A binder at this site had to cover a largely nonpolar helical surface while accommodating the charged side chains and loops around it. The target was an Rrf2 family transcriptional regulator from Actinomycetota, and the binder a 67-residue minibinder. Binding was never measured: all structures and outcomes described here were computed predictions.

Target sequence: MRLELTKRTELAMRAMRCLDGELTPGRDLARRLGVSLHYLPQIMGPLVAAGWVDSVPGRRGGYRRIVPLGSVTTLAVIEAVEGPTDTGRCVLRDGPCPEEGQCALHLPWTRARTALTAELGRTSLEEALAPCVYEEEATT

Starting binder sequence: VHLERLEITIRYSEDYSDKQPRFYLDFLILLGREILESPKGRWRVTLTHDPKRRVMIFVAEELPPHQ

Backbone model:
Amino acid sequence: MRLELTKRTELAMRAMRCLDGELTPGRDLARRLGVSLHYLPQIMGPLVAAGWVDSVPGRRGGYRRIVPLGSVTTLAVIEAVEGPTDTGRCVLRDGPCPEEGQCALHLPWTRARTALTAELGRTSLEEALAPCVYEEEATT
Amino acid sequence: VHLERLEITIRYSEDYSDKQPRFYLDFLILLGREILESPKGRWRVTLTHDPKRRVMIFVAEELPPHQ
């Protein structure tokens, strides 16, 4: 069992910070994130599916954020990109935990995950992330 | 008597800032504390972090009951 914050999830959070209500062309967003234009849909797809980002096709298209940053939690982005953090799998074996004979580590594992996810669920992207600075860093 | 062992290995990317490993480390520290405080079994917990190799290794080993 692994709990990971992937580069894709980090880039998704940065994308949310860098977007606003105006369309940002995909080439510009990819440049700001430091990723290829071909990789960008893997980052943006989950955000569009979640209803936080609008994707407009065509040469005048791009992406725009259609929700406030303060309305999206760090946990919500993690789960949109990585999937649910509670898979029901046993931490000590491959597969589901025994029913009432939950393994000795079931409660410690659940408590640790719950405490961490509760903290992430209380942290909005507005609180968690600095302003997007990749373009400003390049000017100094 | 069956004794359990949990090993978690986390490898993180060199593309992350120093702050990204903190998320993983905080989780592993909390997990270790919850295991040591648990009434189910006696446990030895070790957590190592090698920042040069960008790997964290967490091991929880169940100890035999007190005799």
């Amino acid at each position: 069992m692994r709990l990971e914050l992937t580069k894709r999830t980090e880039l998704a959070m940065r994308a949310m910070r860098c977007l606003d209500g105006e369309l940002t062309p995909g080439r510009d967003l990819a440049r700001r994130l430091g990723v290829s234009l071909h990789y960008l849909p893997q980052i943006m797809g989950p955000l569009v599916a979640a209803g936080w980002v609008d994707s407009v096709p065509g040469r005048r298209g791009g992406y725009r954020r259609i929700v406030p940053l303060g309305s999206v939690t760090t946990l919500a982005v993690i789960e949109a990109v990585e999937g649910p953090t509670d898979t029901g799998r046993c931490v000590l074996r491959d597969g589901p935990c025994p029913e009432e004979g939950q393994c000795a580590l079931h409660l410690p594992w659940t408590r640790a995950r719950t405490a961490l996810t509760a903290e992430l669920g209380r942290t909005s992207l507005e609180e968690a992330l600095a302003p997007c600075v990749y373009e400003e860093e390049a000017t100094t | 008597v069956h004794l359990e062992r949990l090993e978690i290995t986390i490898r993180y990317s060199e593309d992350y800032s120093d702050k990204q490993p903190r998320f993983y480390l905080d989780f592993l520290i909390l997990l270790g504390r919850e295991i040591l405080e648990s009434p189910k079994g006696r446990w030895r917990v070790t957590l190592t972090h090698d920042p040069k190799r960008r790997v964290m290794i967490f091991v929880a080993e169940e100890l035999p009951p007190h005799q």

In the starting model, the binder's helix lay along the target from Leu105 to Leu120, with strands and loops contributing on either side. Every edit was made to the binder, and each variant was compared with the best design up to that point, called the working design.

Once Phe27His was introduced in the helix, the predicted interaction weakened sharply. The phenylalanine had rested against the target's Leu3, Trp109, Ala112 and Leu116, whereas the histidine variant could not be placed reliably on the target. A smaller, more polar ring probably suited this greasy patch poorly, and the edit was dropped.

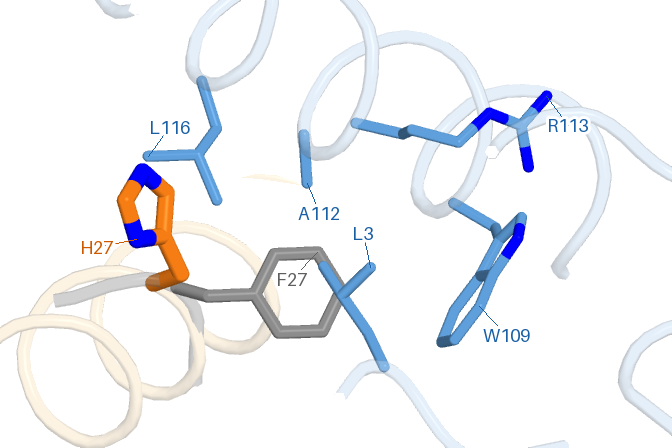
Phe27His laid onto the earlier design's pose, with the old side chain gray, the new one orange, and target Leu3, Trp109, Ala112, Arg113 and Leu116 blue. Only one of the repeated predictions is pictured each time, with dashes for its possible hydrogen bonds; only those that persist from model to model count as bonds in the text.

Against the working design, the Asp15Tyr variant won on predicted affinity by a wide margin. This loop position exchanged a salt bridge to target Lys7 for packing against target Arg14 and a hydrogen bond between its backbone and that of target Ala130. Binder Ser13 also gained a hydrogen bond to target Glu10, and binder Glu4 a salt bridge to target Arg93, although binder Phe23 left target Leu120. The larger, uncharged residue seemed to seat the loop better, and it was carried forward.

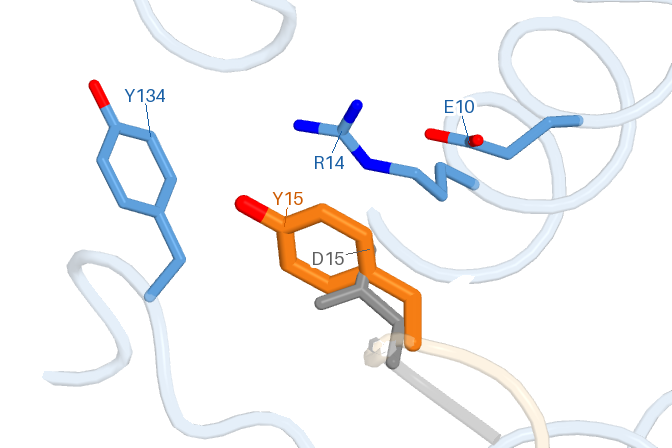
Asp15Tyr near target Glu10, Arg14 and Tyr134, with the old binder laid onto the new pose.

The prediction for Tyr24Glu was a large loss of affinity. From the helix, the tyrosine had covered the target's Leu5 and Leu116, while glutamate held no lasting contact. Binder Ser17 and Lys19 also lost their links to target Ala128 and Glu127, respectively. A carboxylate was presumably a poor substitute for a ring beside leucines, so Tyr24 stayed.

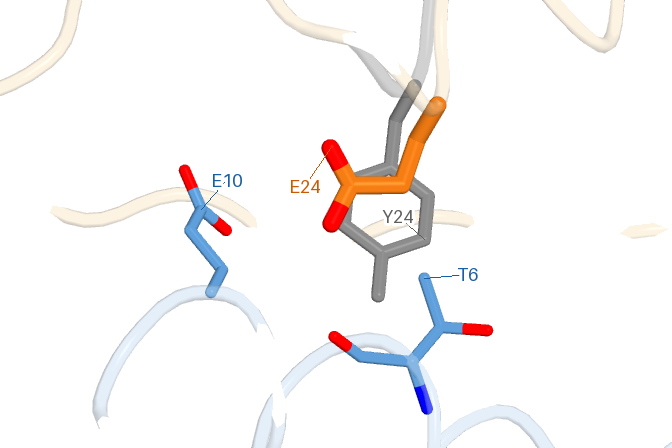
Tyr24Glu near target Thr6 and Glu10, with the old binder laid onto the new pose.

With Ile35Tyr in the helix, modelled binding became much weaker. Tyrosine still touched the target's Leu105 and Pro108 and even added a hydrogen bond to the Leu105 backbone. However, binder Glu4 shifted from target Leu92 and Arg93 to Cys103 and Leu105, and binder Leu6 lost target Val91. The bulkier residue may have bought a local bond at its neighbours' expense, and it was rejected.

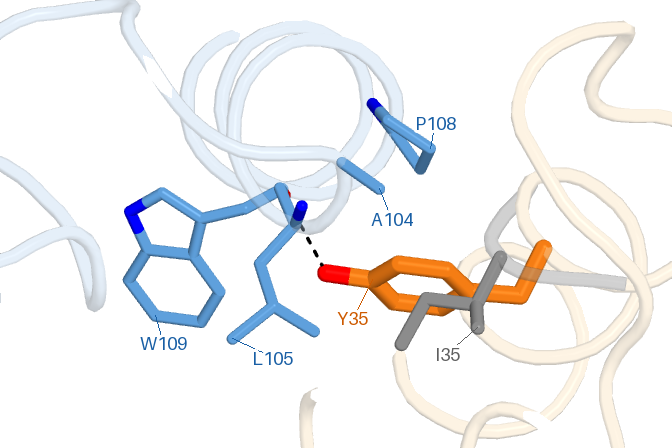
Ile35Tyr beside target Ala104, Leu105, Pro108 and Trp109.

The variant combining Thr9Arg and Leu30Arg tied with the working design on predicted affinity. In the first strand, Thr9 had shared a backbone hydrogen bond with target Leu3, whereas arginine only grazed target Glu4. In the helix, Arg30 kept the leucine's contact with target Ala112 and reached Ala115 too. This pair alone could not distinguish neutral edits from offsetting ones, and neither was kept.

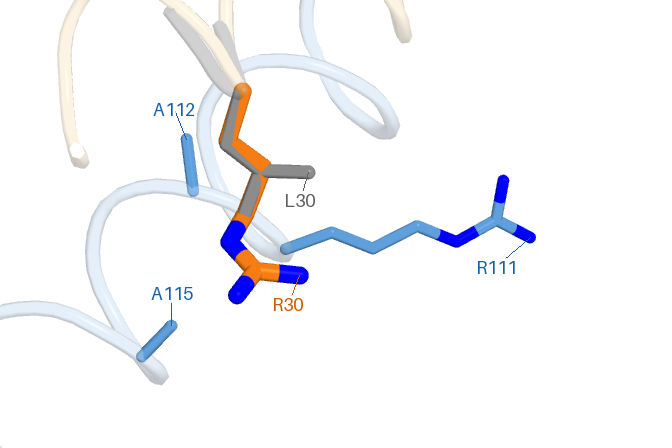
Leu30Arg beside target Arg111, Ala112 and Ala115.

Phe27Pro was computed to be strongly affinity-reducing. The ring had spanned the target's Leu3, Trp109, Ala112, Arg113 and Leu116, but proline reached only Ala115 and Leu116, and binder Ser17, Lys19 and Leu30 lost contacts as well. Proline can distort a helix, though the similar result with histidine suggested that losing a large nonpolar ring mattered in itself. Phe27 was retained.

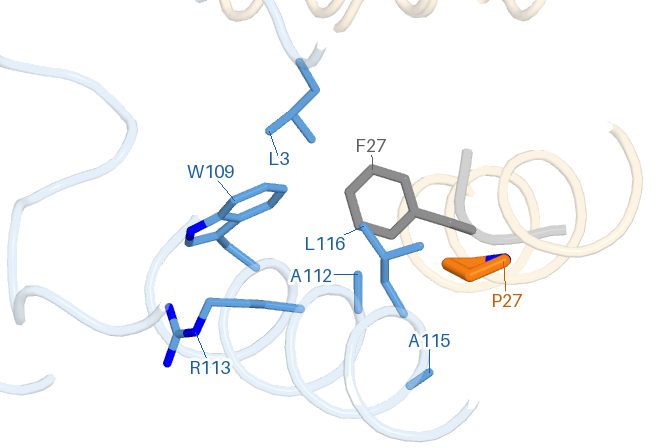
Phe27Pro among target Leu3, Trp109, Ala112, Arg113, Ala115 and Leu116.

After Glu14Lys was introduced, the predicted interaction persisted essentially unaltered. The loop glutamate had merely brushed target Ala130, and lysine found no consistent partner. The charge reversal probably mattered little because it lay at the fringe of the interface, and it was not adopted.

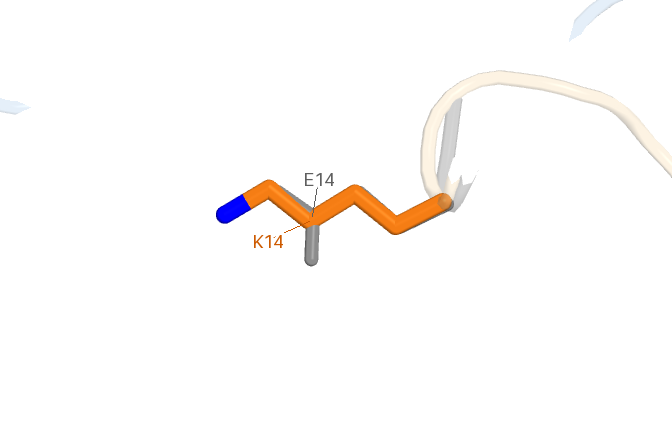
Glu14Lys, with no target residue close enough to be drawn.

Against the working design, the Tyr15Ser variant lost on predicted affinity. Serine preserved both the contact with target Arg14 and the backbone bond to target Ala130. The losses appeared nearby, where binder Ser13, Tyr16 and Gln20 stopped packing against target Glu10, Met13 and Ala128, respectively. Bulk at position 15 apparently helped to hold the surrounding segment in place, and tyrosine remained.

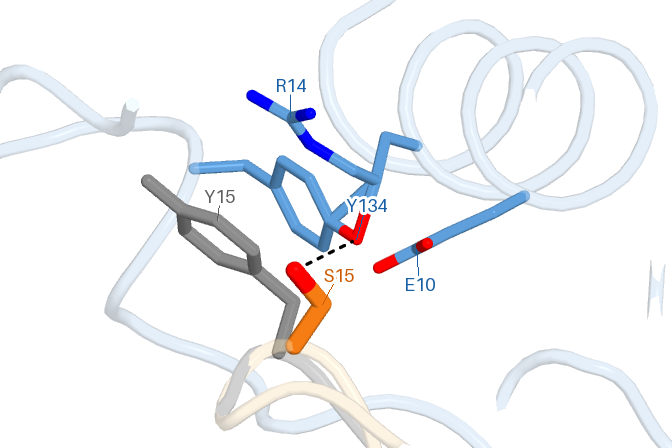
Tyr15Ser near target Glu10, Arg14 and Tyr134.

Phe23Ile and Trp43Phe, made together, were predicted to enhance affinity. In the helix, Ile23 kept the phenylalanine's contacts with target Glu119 and Thr123 and added Leu120. In the second strand, Phe43 touched target Ala104 as well as Leu105, which the tryptophan had already reached. Among other shifts, binder Leu6 gained target Leu92, while binder Tyr16 lost target Met13 and binder Lys19 traded its salt bridge to target Glu127 for packing. The smaller hydrophobic residues may have fitted more closely, but neither could be credited alone. Both entered the working design.

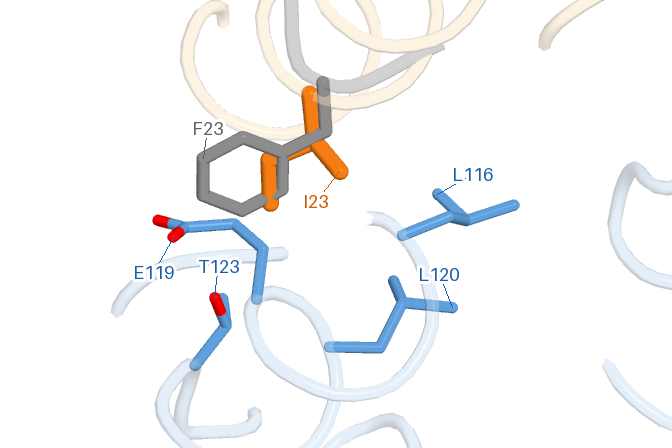
Phe23Ile beside target Leu116, Glu119, Leu120 and Thr123.

Once Glu4Met was introduced, the modelled interaction weakened greatly. The loop glutamate had lain against target Leu92, and with methionine no dependable binding arrangement emerged. Losing a negative charge near target Arg93, a salt-bridge partner in some models, was a possible cause, though the contacts did not settle it. The edit was discarded.

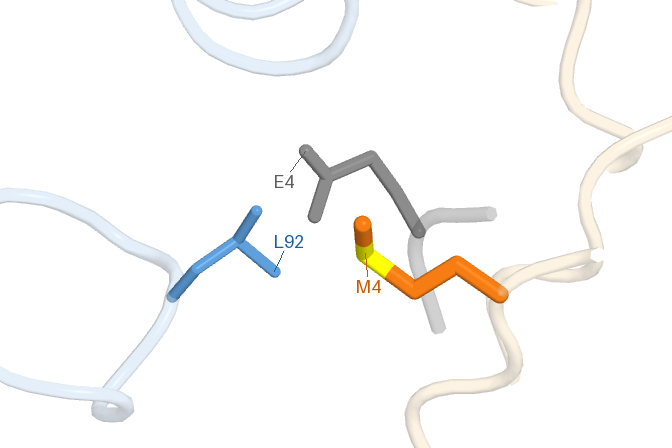
Glu4Met beside target Leu92, with the variant laid onto the earlier design's pose.

The Gln20Leu variant beat the working design on predicted affinity. This helix glutamine had only skimmed the target's Leu5, Thr74, Leu120, Thr123 and Ala128, whereas leucine settled against Leu5 and Thr74. Binder Tyr16 regained target Met13, and binder Lys19 recovered its salt bridge to target Glu127. A hydrocarbon side chain likely matched these mostly nonpolar surroundings better than an amide, which is costly to remove from water. Leu20 was carried forward.

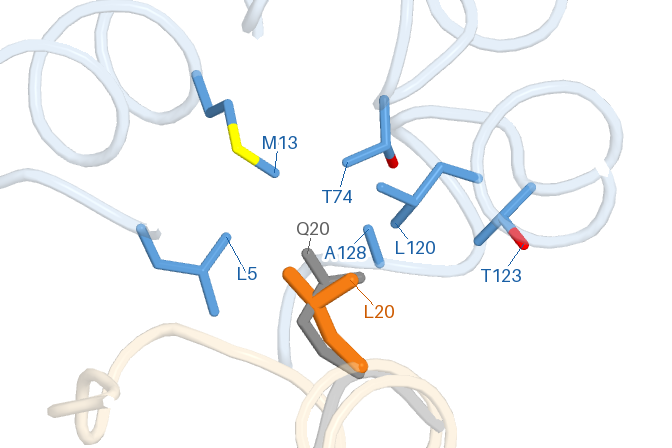
Gln20Leu among target Leu5, Met13, Thr74, Leu120, Thr123 and Ala128.

Ile10Met, in the first strand, was computed to be affinity-neutral. A glancing contact with target Leu5 gave way to packing against target Glu4, and binder Tyr16 picked up target Leu129. These additions seemed to be worth little, and Ile10 stayed.

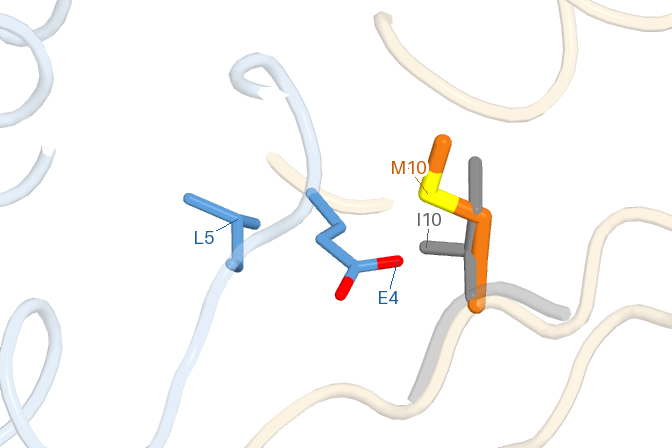
Ile10Met beside target Glu4 and Leu5.

With Leu6Arg in the same strand, predicted binding remained about the same. Leucine had nestled against the target's Val91, Leu92 and Leu105, while arginine lay along Leu92 and Arg93 and hydrogen-bonded to the Leu92 backbone. Binder Glu4 and Ile8 lost their packing against target Leu92 and Trp109, respectively. The polar bond may have offset the lost nonpolar contact, and the edit was left out.

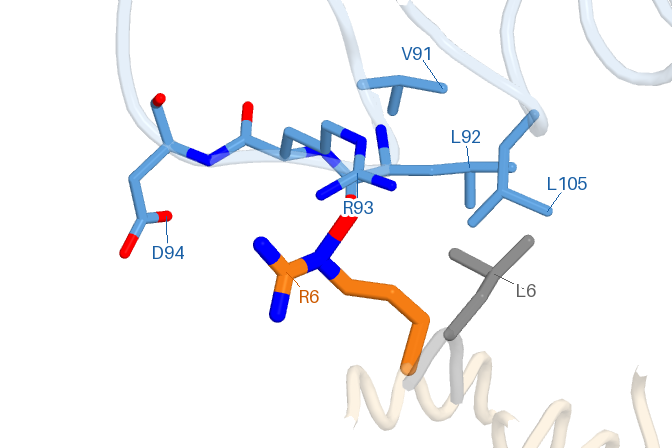
Leu6Arg near target Val91, Leu92, Arg93, Asp94 and Leu105.

Against the working design, the Tyr15Leu variant drew level on expected affinity. Leucine kept the tyrosine's interactions with target Arg14 and Ala130 and also reached Glu10, Met13, Arg17 and Leu129, although the salt bridge from binder Glu4 to target Arg93 disappeared. Alongside the aspartate and serine results, this suggested that the loop position favored hydrophobic bulk without requiring a ring. Tyr15 was kept.

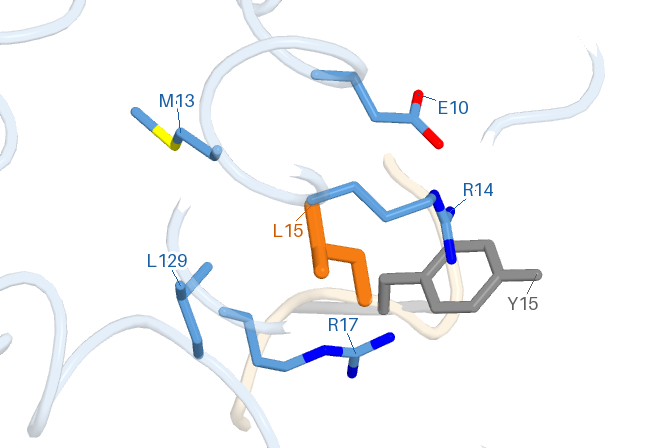
Tyr15Leu among target Glu10, Met13, Arg14, Arg17 and Leu129.

The prediction for Leu30Arg alone was no appreciable change in affinity. Arginine again kept target Ala112 and added Ala115, and binder Lys40 gained a hydrogen bond to the backbone of target Gly101. The arginine's aliphatic stem could plausibly stand in for leucine while its charge faced solvent. The working design was unchanged.

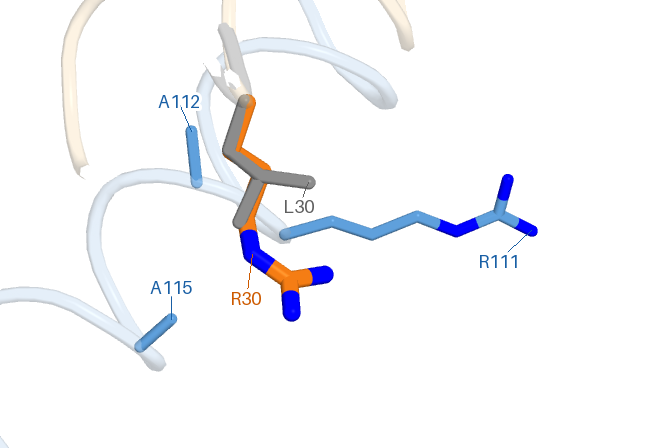
Leu30Arg near target Arg111, Ala112 and Ala115.

Once Lys40Leu was introduced, the computed interaction held roughly steady. Either side chain at this loop position leaned on target Ala104, and binder Tyr16 gained target Leu129. The lysine's charge therefore seemed dispensable, but the edit offered no advantage and was not taken up.

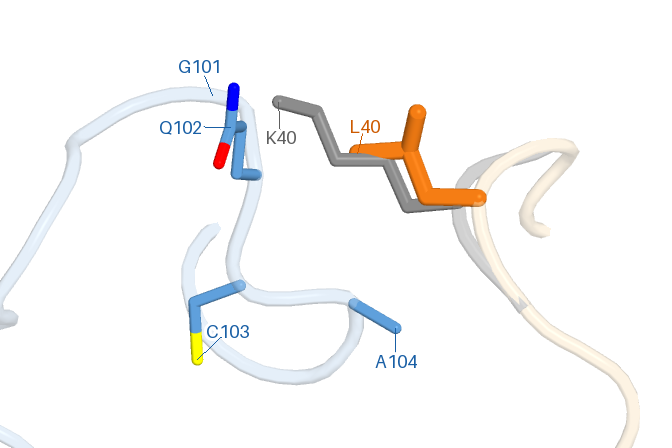
Lys40Leu beside target Gly101, Gln102, Cys103 and Ala104.

The best design overall was the Gln20Leu variant, which also carried Asp15Tyr, Phe23Ile and Trp43Phe. It was predicted to bind far better than the start, with a confidently modelled interface.

Final binder sequence: VHLERLEITIRYSEYYSDKLPRIYLDFLILLGREILESPKGRFRVTLTHDPKRRVMIFVAEELPPHQ

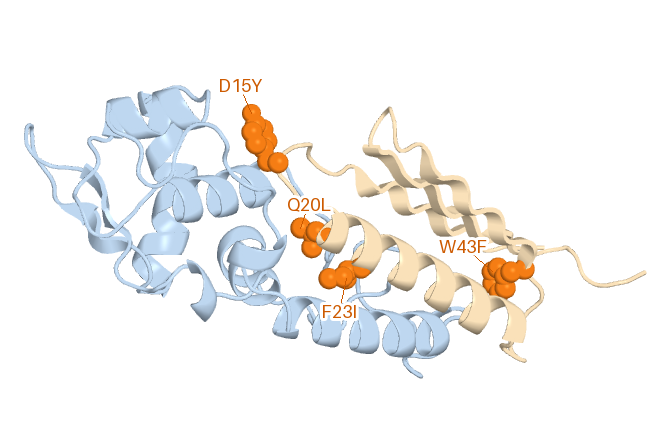
The whole final complex, with the target pale blue, the binder pale orange, and side chains that differ from the start as orange spheres.

For this target, the predictions favored a binder helix with a closely fitted nonpolar face: Phe27 against target Trp109, Ala112 and Leu116, Tyr24 against target Leu5 and Leu116, Leu20 against target Leu5 and Thr74, and Ile35 against target Leu105 and Pro108. Binder Ile23 and Phe43 were favored as a pair. In the binder's loops, the models preferred a bulky uncharged residue, tyrosine or leucine, at position 15 beside target Arg14, and glutamate at position 4 near target Leu92 and Arg93. Binder positions 6, 9, 10, 14, 30 and 40 tolerated the edits tried without predicted gain. The predictions argued against histidine or proline at 27, an acid at 24, a polar amide at 20, a small polar or acidic residue at 15, methionine at 4, and a large ring at 35, even one that brought an extra hydrogen bond.